The target is a rhodanese-related sulfurtransferase from Roseibium.

Target sequence: MIPRKDFQRINVQTARELASRDDVLIIDVRDVKAYKKQHIPEARNVSINNLAAILDSAPRDMPVLIYCYRGYASQDYARAFSDFRFQEVYSLDGGYDAWHQSEIEAQDLDAQDLTLKTMALV

Starting antibody Fv, numbered sequentially along each chain: VH: QVQLVQSGAEVQKPGASVKVSCKASGYNFTDGNINWVRQATGQGLEWMGWMFIEVGKSGYAQKFQGRVTLTRNTSISTAYMELTSLRSEDTAVYYCATIIYLDDDEYGAVVYWGQGTLVTVSS VL: DIQLTQSPSSLSASVGDSVTITCRASQGIYNNLAWYQQRPGKVPEVLIYAGDKLHSGVPSRFSGSGSGTDFTLTISSLQPEDVATYYCQKPSITHWTFGQGTRLEIK

The predicted pose of the binder on its target:
């Protein structure tokens, strides 16, 4: 009998570390239009219509990262995974908004670093 | 129109069981879920549990764990709630309910209720 | 788990009055809150969903407001048929939460 484990809320930094692993199920619970426009790489788009099949079939020891727009709806979905005895479940605080902002900040820092390295060669 | 039609009133003795049916129409029953809620006379609404219809998996509120069993028959769009080891405090109206998304908003969801089934438990 | 606390538990008002019922969530739920009316002897019926959206066919004297943790249902120009118990609810996928109810009576 596998015990129920509570999901954990995580920040974007932790989520980026988690998403870099090979064995993580990444779930986007935003609407289809938002998902098709852009999403975390390898994320699957999940809604109430296909959630039950994923809960029934996915391995219980697979880490699950769930996000929505702002990190509220993803907690309801994360609770569902915990109730189905998934052992390692995470909800991203700040949702895709926070993830996207962190990518913008990372790109800006890389561009600044390249600029500084170029200036040092002159 | 979304409609949930429940079976008729029941009178039971303590220690017995009751099974309430809930026939759904007006939406895709198989893709949805059914929740069960009860209300004792003059009391508030008490959530009992839920079921994902397609896969037939259920969850229960802790108070009812071990006494409630949810089932369904998708070919006739009907959900069932069975409550065992009945006590006088189980006297209540039992509702089935479904959640329907009415809007593109992330939380544009509404609950539709069956008409209720009175279950009376008396010695 | 999220708890919903309604205030007041009951109130009495006159036809034509404006009344306000509040619902407070134990943690932020953005706008994921619905309001229901249960008239005596009837099933609960939706009034407001998503915090402030009026369900089809509901009179415009009902309005909802709030987000985060604090939500309000307002009934303007109270009518005799508004005698009911009012519930807030946080719908969820695998767990529903109800407020304890607010009973409204007409003087």
């Amino acid at each position: 009998m596998i015990p129920r484990k509570d999901f954990q809320r995580i920040n974007v930094q932790t989520a980026r570390e988690l998403a870099s692993r090979d064995d993580v199920l990444i779930i986007d619970v935003r609407d289809v239009k938002a998902y098709k426009k852009q999403h975390i790489p390898e994320a699957r788009n999940v809604s109430i219509n296909n959630l039950a099949a994923i809960l029934d079939s996915a391995p219980r020891d697979m880490p699950v990262l769930i996000y929505c727009y702002r990190g509220y709806a993803s907690q309801d979905y994360a609770r569902a995974f915990s109730d189905f005895r998934f052992q390692e479940v995470y909800s991203l605080d700040g949702g895709y908004d926070a993830w996207h902002q962190s990518e913008i900040e990372a790109q800006d820092l890389d561009a600044q670093d390249l600029t500084l390295k170029t200036m040092a060669l002159v | 129109q979304v409609q949930l039609v429940q079976s008729g009133a029941e009178v039971q003795k303590p220690g017995a069981s009751v099974k309430v049916s809930c026939k759904a129409s007006g939406y895709n029953f198989t893709d949805g879920n059914i929740n069960w809620v009860r209300q004792a006379t003059g009391q508030g609404l008490e959530w009992m549990g839920w079921m994902f219809i397609e896969v037939g998996k259920s969850g229960y509120a802790q108070k009812f764990q071990g006494r409630v069993t949810l089932t369904r028959n998708t070919s006739i769009s009907t959900a069932y709630m069975e409550l065992t080891s009945l006590r006088s405090e189980d006297t209540a109206v039992y509702y089935c309910a479904t959640i329907i998304y009415l809007d593109d908003d992330e939380y544009g969801a509404v609950v539709y209720w069956g008409q209720g089934t009175l279950v009376t438990v008396s010695s | 788990d999220i708890q919903l606390t309604q205030s007041p538990s009951s109130l009495s008002a006159s036809v034509g009055d404006s009344v306000t019922i509040t619902c407070r969530a134990s943690q932020g739920i953005y706008n994921n809150l619905a309001w229901y009316q249960q008239r005596p002897g009837k099933v609960p019926e939706v009034l407001i969903y998503a915090g402030d959206k009026l369900h089809s066919g509901v009179p415009s004297r009902f309005s909802g407001s709030g987000s985060g943790t604090d939500f309000t249902l307002t009934i303007s120009s109270l009518q005799p048929e508004d005698v009911a118990t009012y519930y807030c609810q946080k719908p969820s996928i695998t767990h529903w939460t109800f407020g304890q109810g607010t009973r409204l009576e007409i003087k």

Nothing here rests on measurement; all structures and effects on binding are predicted.

The first mutant swaps light-chain Gly28 to Lys in CDR-L1, where the glycine only grazes target Tyr72. Following this swap, the antibody is predicted to bind about as strongly as before. The lysine rests against target Tyr72, and two links appear elsewhere, from heavy-chain Lys57 to target Asp56 and from light-chain Asn32 to target Asp76. The added contacts bring no evident benefit, and the starting design remains the template, the best design so far.

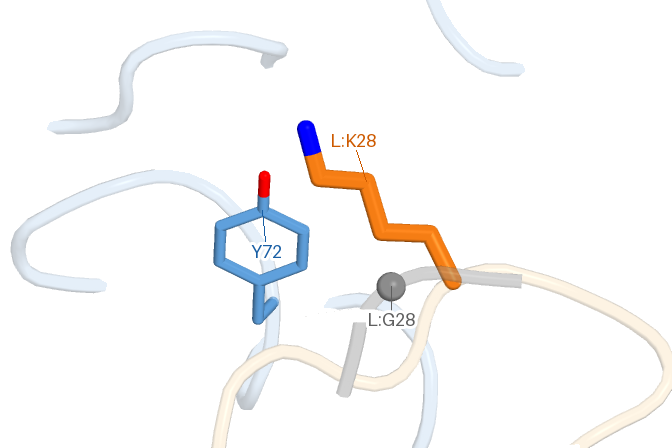
Light-chain Gly28 to Lys beside target Tyr72, with the old residue in gray, the new in orange and the target's in blue. The close-ups each come from a single predicted structure, whose polar contacts are dashed; the text counts only contacts that most of the models share.

The next mutant combines light-chain Gln27 to Asn in CDR-L1 with light-chain Ser92 to His, Ile93 to Tyr and Thr94 to Met in CDR-L3. The glutamine brushes target Gln75, and the serine hydrogen-bonds to target Asp76. The isoleucine sits among target Ile48, Leu51, Asp76 and Tyr77, while the threonine touches target Ala80 and hydrogen-bonds to Asp83. If these swaps are introduced, the predicted verdict for binding is severe impairment. No reliable pose emerges. Three larger side chains may crowd CDR-L3 against the target helix, although no single swap can be blamed.

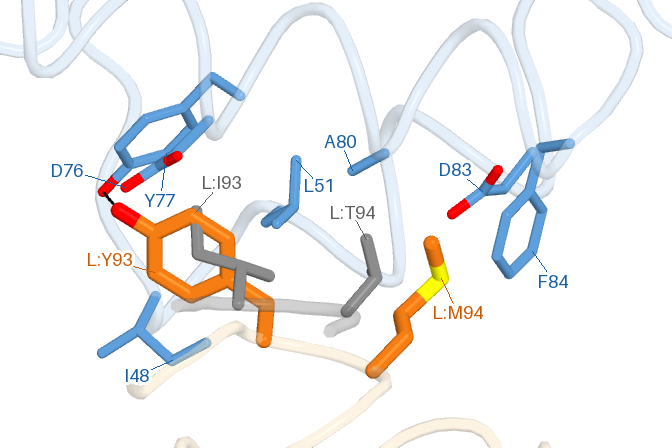
Light-chain Ile93 to Tyr and Thr94 to Met, with target Ile48, Leu51, Asp76, Tyr77, Ala80 and Asp83.

Heavy-chain Val55 to Ile alters a CDR-H2 residue that lies against target Ala52 and Asp56. This mutant behaves in the model as an improved binder. Isoleucine keeps both contacts and also reaches target Phe84, so its extra carbon probably extends the hydrophobic packing. Light-chain Asn32 also gains a hydrogen bond to target Asp76. The mutant becomes the template.

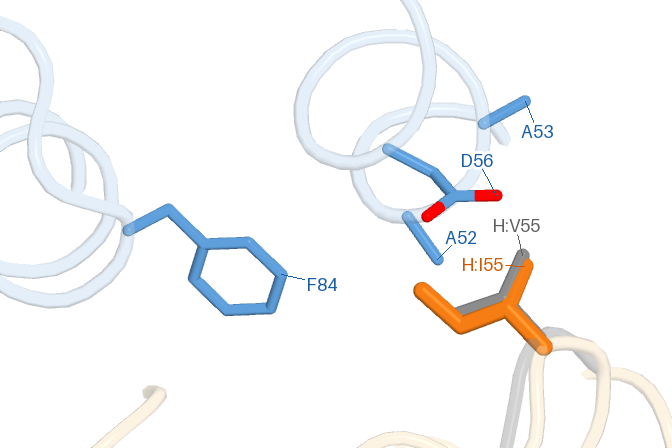
Heavy-chain Val55 to Ile, with target Ala52, Ala53, Asp56 and Phe84.

Light-chain Ile93 to Leu moves the branch point of the side chain lodged among target Ile48, Leu51, Asp76 and Tyr77. For this swap, the model expects binding to hold. Leucine retains target Leu51 and Tyr77 and trades the other two for Ala80, suggesting that this largely hydrophobic patch accepts either shape. The template keeps isoleucine.

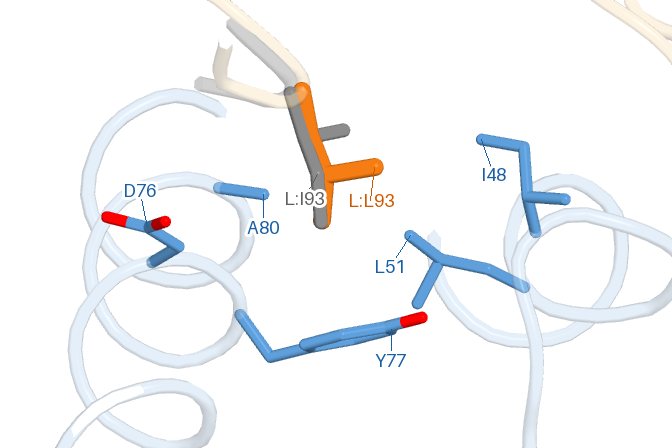
Light-chain Ile93 to Leu among target Ile48, Leu51, Asp76, Tyr77 and Ala80.

Heavy-chain Asp31 to Asn removes a charge from CDR-H1, where the aspartate skims target Ile48 and Asn49. Following the swap, predicted binding is about as strong as before. Asparagine is just as peripheral, so the charge seems to matter little here. The template is unchanged.

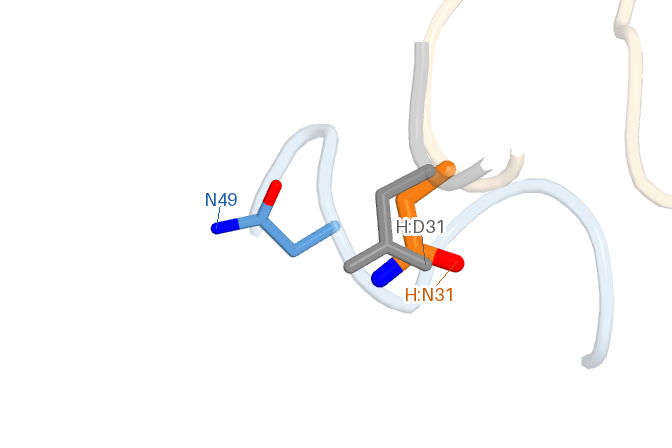
Heavy-chain Asp31 to Asn near target Asn49.

Another mutant joins heavy-chain Glu54 to Thr and Ile55 to Leu with light-chain Tyr30 to Gln and Asn32 to Lys. In CDR-H2, the glutamate hardly reaches target Asn49, while the isoleucine meets target Ala52, Asp56 and Phe84. In CDR-L1, the tyrosine lies against target Arg70 and Tyr72, and the asparagine hydrogen-bonds to target Asp76. If all four are introduced, binding is expected to be greatly impaired. The complex cannot be modelled with confidence, so the cause is uncertain, though disturbing two contacting loops at once may be too much. The template stands.

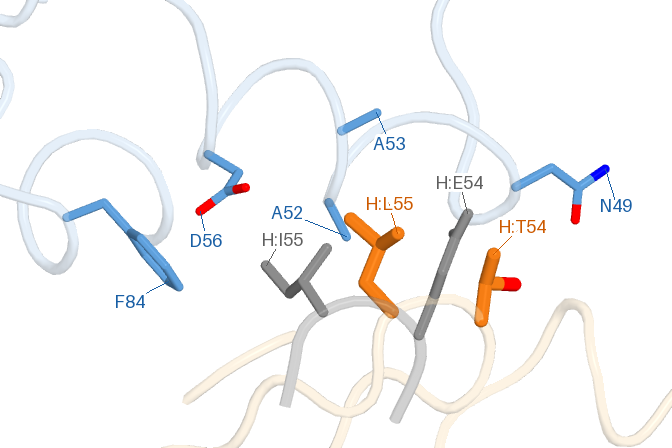
Heavy-chain Ile55 to Leu and Glu54 to Thr, with target Asn49, Ala52, Asp56 and Phe84.

Heavy-chain Asp31 to Asn returns alongside heavy-chain Asp104 to His and light-chain Tyr30 to His and Ser92 to Gly. Heavy-chain Asp31 skims target Ile48 and Asn49, and heavy-chain Asp104, in CDR-H3, has no stable partner. The tyrosine contacts target Arg70 and Tyr72, and the serine now only grazes target Asp76. The combination behaves as a better binder in the prediction and becomes the template. Heavy-chain His104 settles against target Asp31, light-chain His30 keeps only target Tyr72, and light-chain Ile93 adds target Ala80; the asparagine and glycine remain marginal. Removing a negative charge near target Asp31 plausibly helps, but that swap is never tested alone.

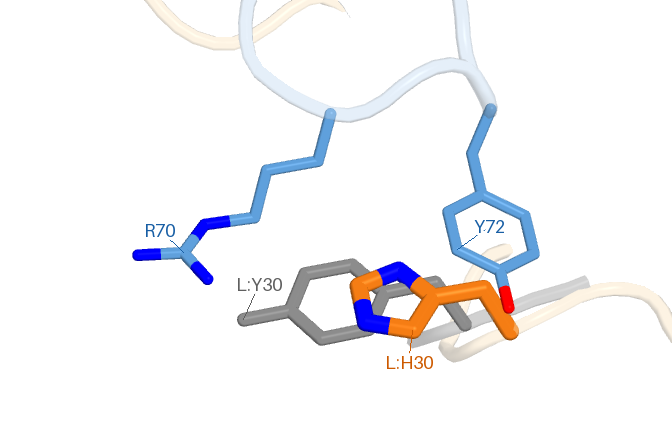
Light-chain Tyr30 to His beside target Arg70 and Tyr72.

Heavy-chain Tyr101 to Ile replaces a CDR-H3 ring that leans on target Ile48. Here the model expects binding to stay level. Isoleucine scarcely reaches that residue, while heavy-chain Glu106 gains a salt bridge to target Arg70 and light-chain His95 a hydrogen bond to target Arg79. Either the ring contributes little or these links offset its loss. The swap is not retained.

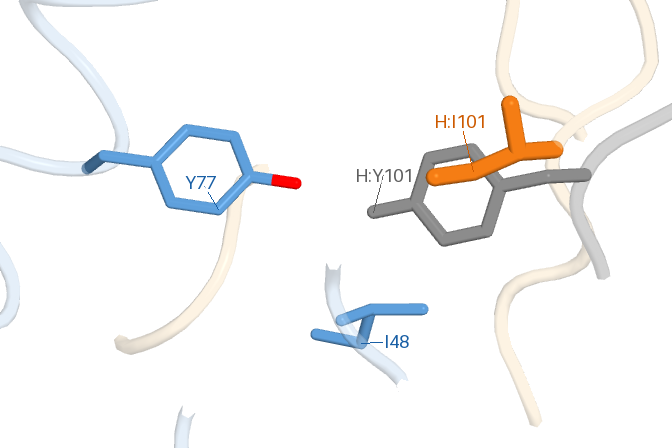
Heavy-chain Tyr101 to Ile, with target Ile48 and Tyr77.

Heavy-chain Ile55 to Trp is next combined with light-chain Gly92 to Lys, Thr94 to Ile and His95 to Lys. On the target, the original isoleucine contacts Ala52, Asp56 and Phe84, the glycine brushes Asp76, the threonine touches Ala80 and hydrogen-bonds to Asp83, and the histidine rests on Arg79. Following these swaps, the antibody is predicted to bind far more weakly, and the template stays. With no dependable pose, explanations are tentative: tryptophan may be too bulky, the threonine's hydroxyl is gone, and a lysine could be repelled by target Arg79.

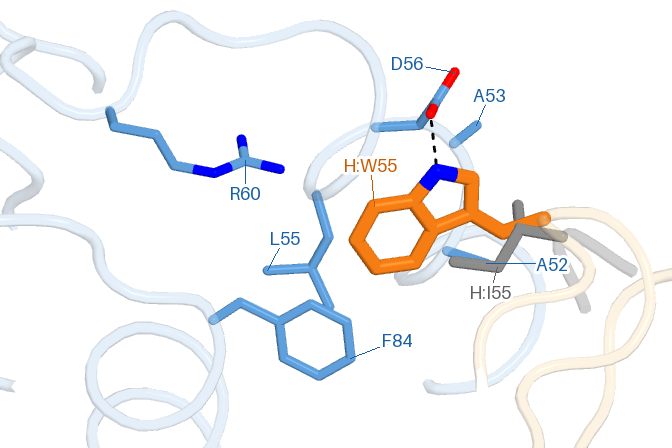
Heavy-chain Ile55 to Trp, with target Ala52, Leu55, Asp56, Arg60 and Phe84.

Light-chain His95 to Gln changes only the CDR-L3 residue resting on target Arg79. If it is introduced, the computed verdict for binding is essentially no change. Glutamine preserves that contact and adds a hydrogen bond to the arginine, while heavy-chain Glu106 and light-chain His30 form polar links to target Arg70. Either polar side chain appears adequate here, and the template keeps histidine.

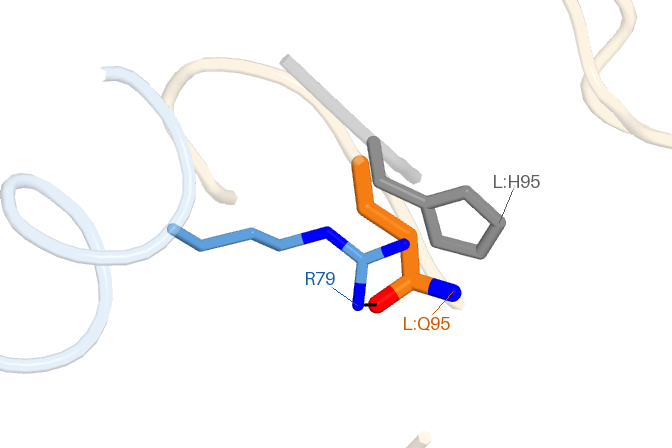
Light-chain His95 to Gln beside target Arg79.

A heavy-chain mutant carries Phe52 to Leu and Ile55 to Gln in CDR-H2, with Tyr101 to Val and Glu106 to Met in CDR-H3. The phenylalanine and isoleucine share target Ala52 and Phe84, and also touch target Leu55 and Asp56, respectively. The tyrosine meets target Ile48, and the glutamate target Ala73. This mutant is modelled as a badly compromised binder and is set aside. Both new CDR-H2 residues lose target Phe84, the leucine also loses target Leu55, the valine makes no lasting contact, and the methionine lies on target Tyr77. The salt bridge from light-chain Asp1 to target Arg79 disappears too. Thinner hydrophobic packing is a likely contributor.

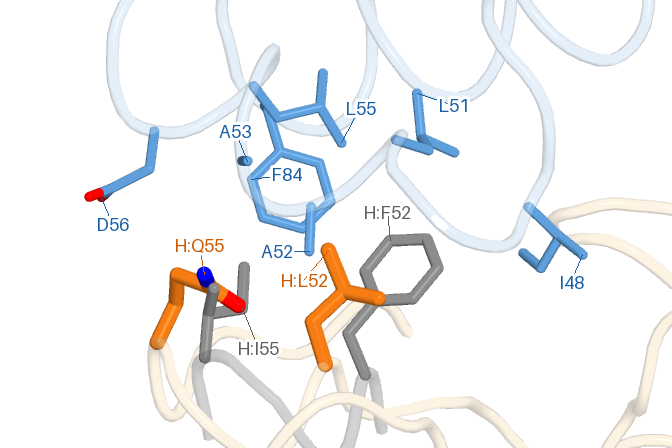
Heavy-chain Phe52 to Leu and Ile55 to Gln, with target Ala52, Leu55, Asp56 and Phe84.

Heavy-chain Tyr107 to Gly removes a CDR-H3 side chain from a residue that lies against target Tyr72 and Ala73 and hydrogen-bonds to their backbone. For this swap, the model expects binding to rise. Glycine only grazes target Ala73 and Asp76, but the surrounding contacts reorganize. Heavy-chain Leu102 now packs against target Ile48 and Tyr77, while heavy-chain Tyr101 and light-chain Ile93 release target Ile48. Heavy-chain Lys57 also forms a salt bridge with target Asp56. The space or flexibility that glycine provides may let the loop seat better. This mutant becomes the template.

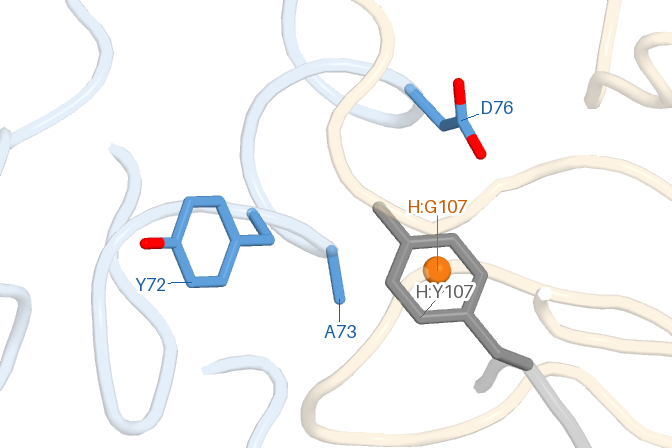
Heavy-chain Tyr107 to Gly, with target Tyr72, Ala73 and Asp76.

The following mutant alters charge through heavy-chain Phe52 to Glu, Asp105 to Arg, Glu106 to Lys and Gly107 to Asp. In the template, the phenylalanine covers target Ala52, Leu55 and Phe84, the glycine brushes target Ala73 and Asp76, and both acidic residues form salt bridges with target Arg70. Heavy-chain Asp105 also touches target Tyr69 and shares a backbone hydrogen bond with target Ala73. Following these swaps, predicted binding is much weaker, so the template is kept. The pose shifts, the three new CDR-H3 residues make little or no contact, and heavy-chain Leu102 loses its packing. New contacts from heavy-chain Trp50 and Glu54 do not compensate. Repulsion from target Arg70 and a carboxylate against target Phe84 are both plausible causes.

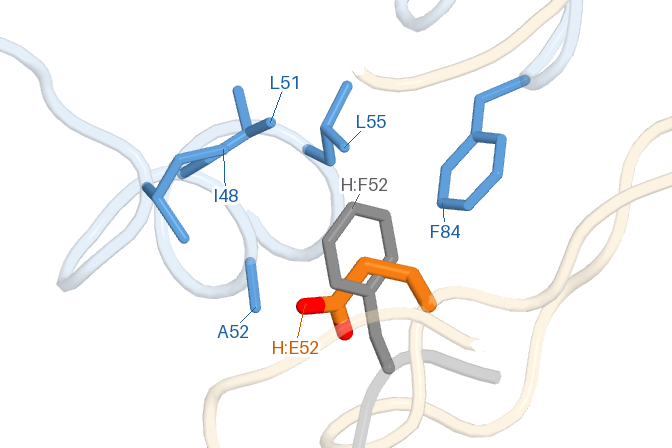
Heavy-chain Phe52 to Glu among target Ile48, Leu51, Ala52, Leu55 and Phe84.

Heavy-chain Phe52 to Gly, made alone, deletes the ring covering target Ala52, Leu55 and Phe84. If it is introduced, the predicted result is a large impairment of binding. Glycine makes no stable contact, heavy-chain Ile55 loses target Asp56, and heavy-chain Leu102 loses target Ile48 and Tyr77. The ring thus appears both to fill a hydrophobic patch and to steady the packing around it, consistent with the mutants that carry leucine or glutamate here. The template retains phenylalanine.

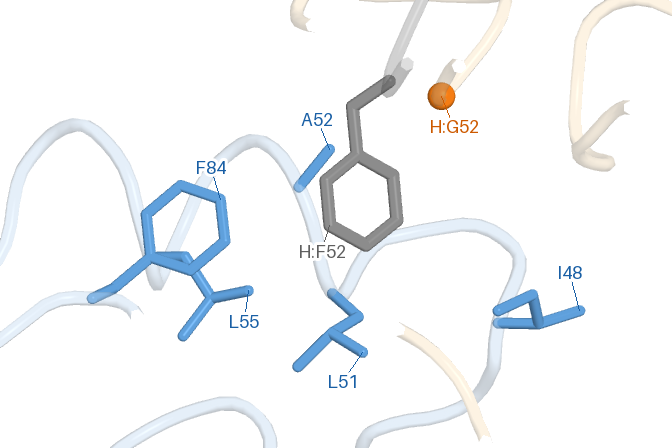
Heavy-chain Phe52 to Gly among target Ile48, Leu51, Ala52, Leu55 and Phe84.

Heavy-chain Asp105 to Gly is combined with light-chain His30 to Lys, Asn32 to Ser and Pro91 to Phe. The aspartate engages target Tyr69, Arg70 and Ala73, and the histidine touches target Tyr72. The asparagine hydrogen-bonds to target Asp76, which the CDR-L3 proline merely skims. For this mutant, the model expects binding to fall sharply. Lysine still meets target Tyr72, but glycine loses the aspartate's contacts, and serine and phenylalanine hardly reach target Asp76. Heavy-chain Tyr101 regains target Ile48 as heavy-chain Leu102 disengages, and heavy-chain His104 loses a hydrogen bond to the backbone of target Val29. The aspartate may anchor CDR-H3, though the light-chain swaps could share responsibility. None is carried forward.

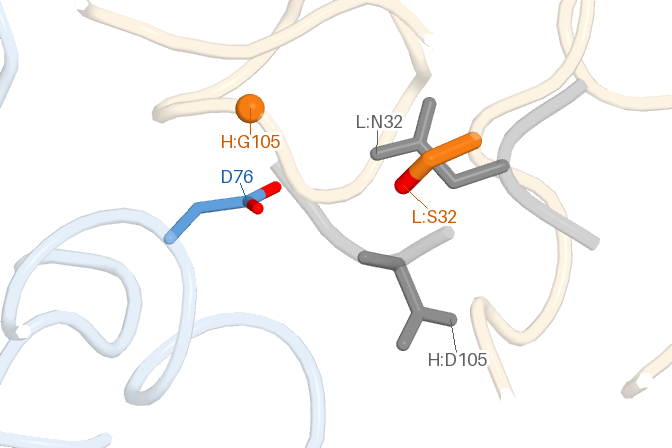
Heavy-chain Asp105 to Gly and light-chain Asn32 to Ser, with target Asp76 and the old binder laid onto the new pose.

The best design overall carries heavy-chain Asp31 to Asn, Val55 to Ile, Asp104 to His and Tyr107 to Gly, with light-chain Tyr30 to His and Ser92 to Gly. It is predicted to bind far better than the starting design, through a confidently modelled interface.

Final sequence: VH: QVQLVQSGAEVQKPGASVKVSCKASGYNFTNGNINWVRQATGQGLEWMGWMFIEIGKSGYAQKFQGRVTLTRNTSISTAYMELTSLRSEDTAVYYCATIIYLDHDEGGAVVYWGQGTLVTVSS VL: DIQLTQSPSSLSASVGDSVTITCRASQGIHNNLAWYQQRPGKVPEVLIYAGDKLHSGVPSRFSGSGSGTDFTLTISSLQPEDVATYYCQKPGITHWTFGQGTRLEIK

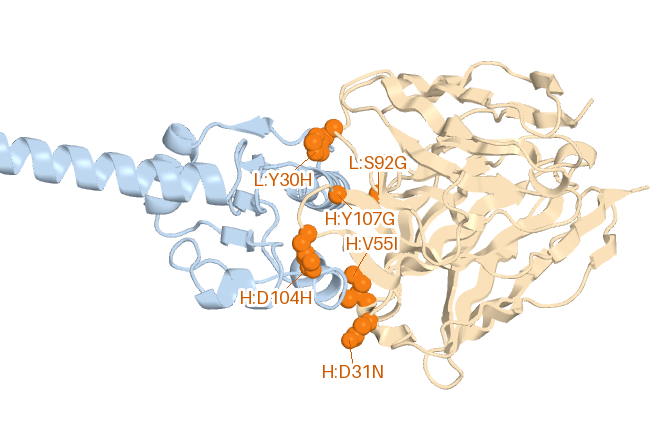
The final complex, with the target in pale blue, the binder in pale orange and side chains that differ from the start as orange spheres.

Against this target, the predictions favor hydrophobic cover of the helical surface. An aromatic ring at heavy-chain 52 and isoleucine at heavy-chain 55 join heavy-chain Trp50 around target Phe84. Heavy-chain Leu102 and an isoleucine or leucine at light-chain 93 together cover target Ile48, Leu51, Tyr77 and Ala80. Glycine is preferred to tyrosine at heavy-chain 107, apparently because it lets neighboring residues engage.

Around that core, they favor complementary polar groups: acids at heavy-chain 105 and 106 for target Arg70, heavy-chain His104 near target Asp31, and heavy-chain Lys57 for target Asp56. Light-chain Asn32 and Lys90 meet target Asp76, light-chain Thr94 meets target Asp83, and light-chain Asp1 and His95 meet target Arg79. The clearest thing to avoid is removing the ring of heavy-chain Phe52. Less certainly, because the evidence comes from combined swaps, the predictions also disfavor crowding light-chain 92 to 94 with larger side chains and removing or reversing the negative charges that face target Arg70.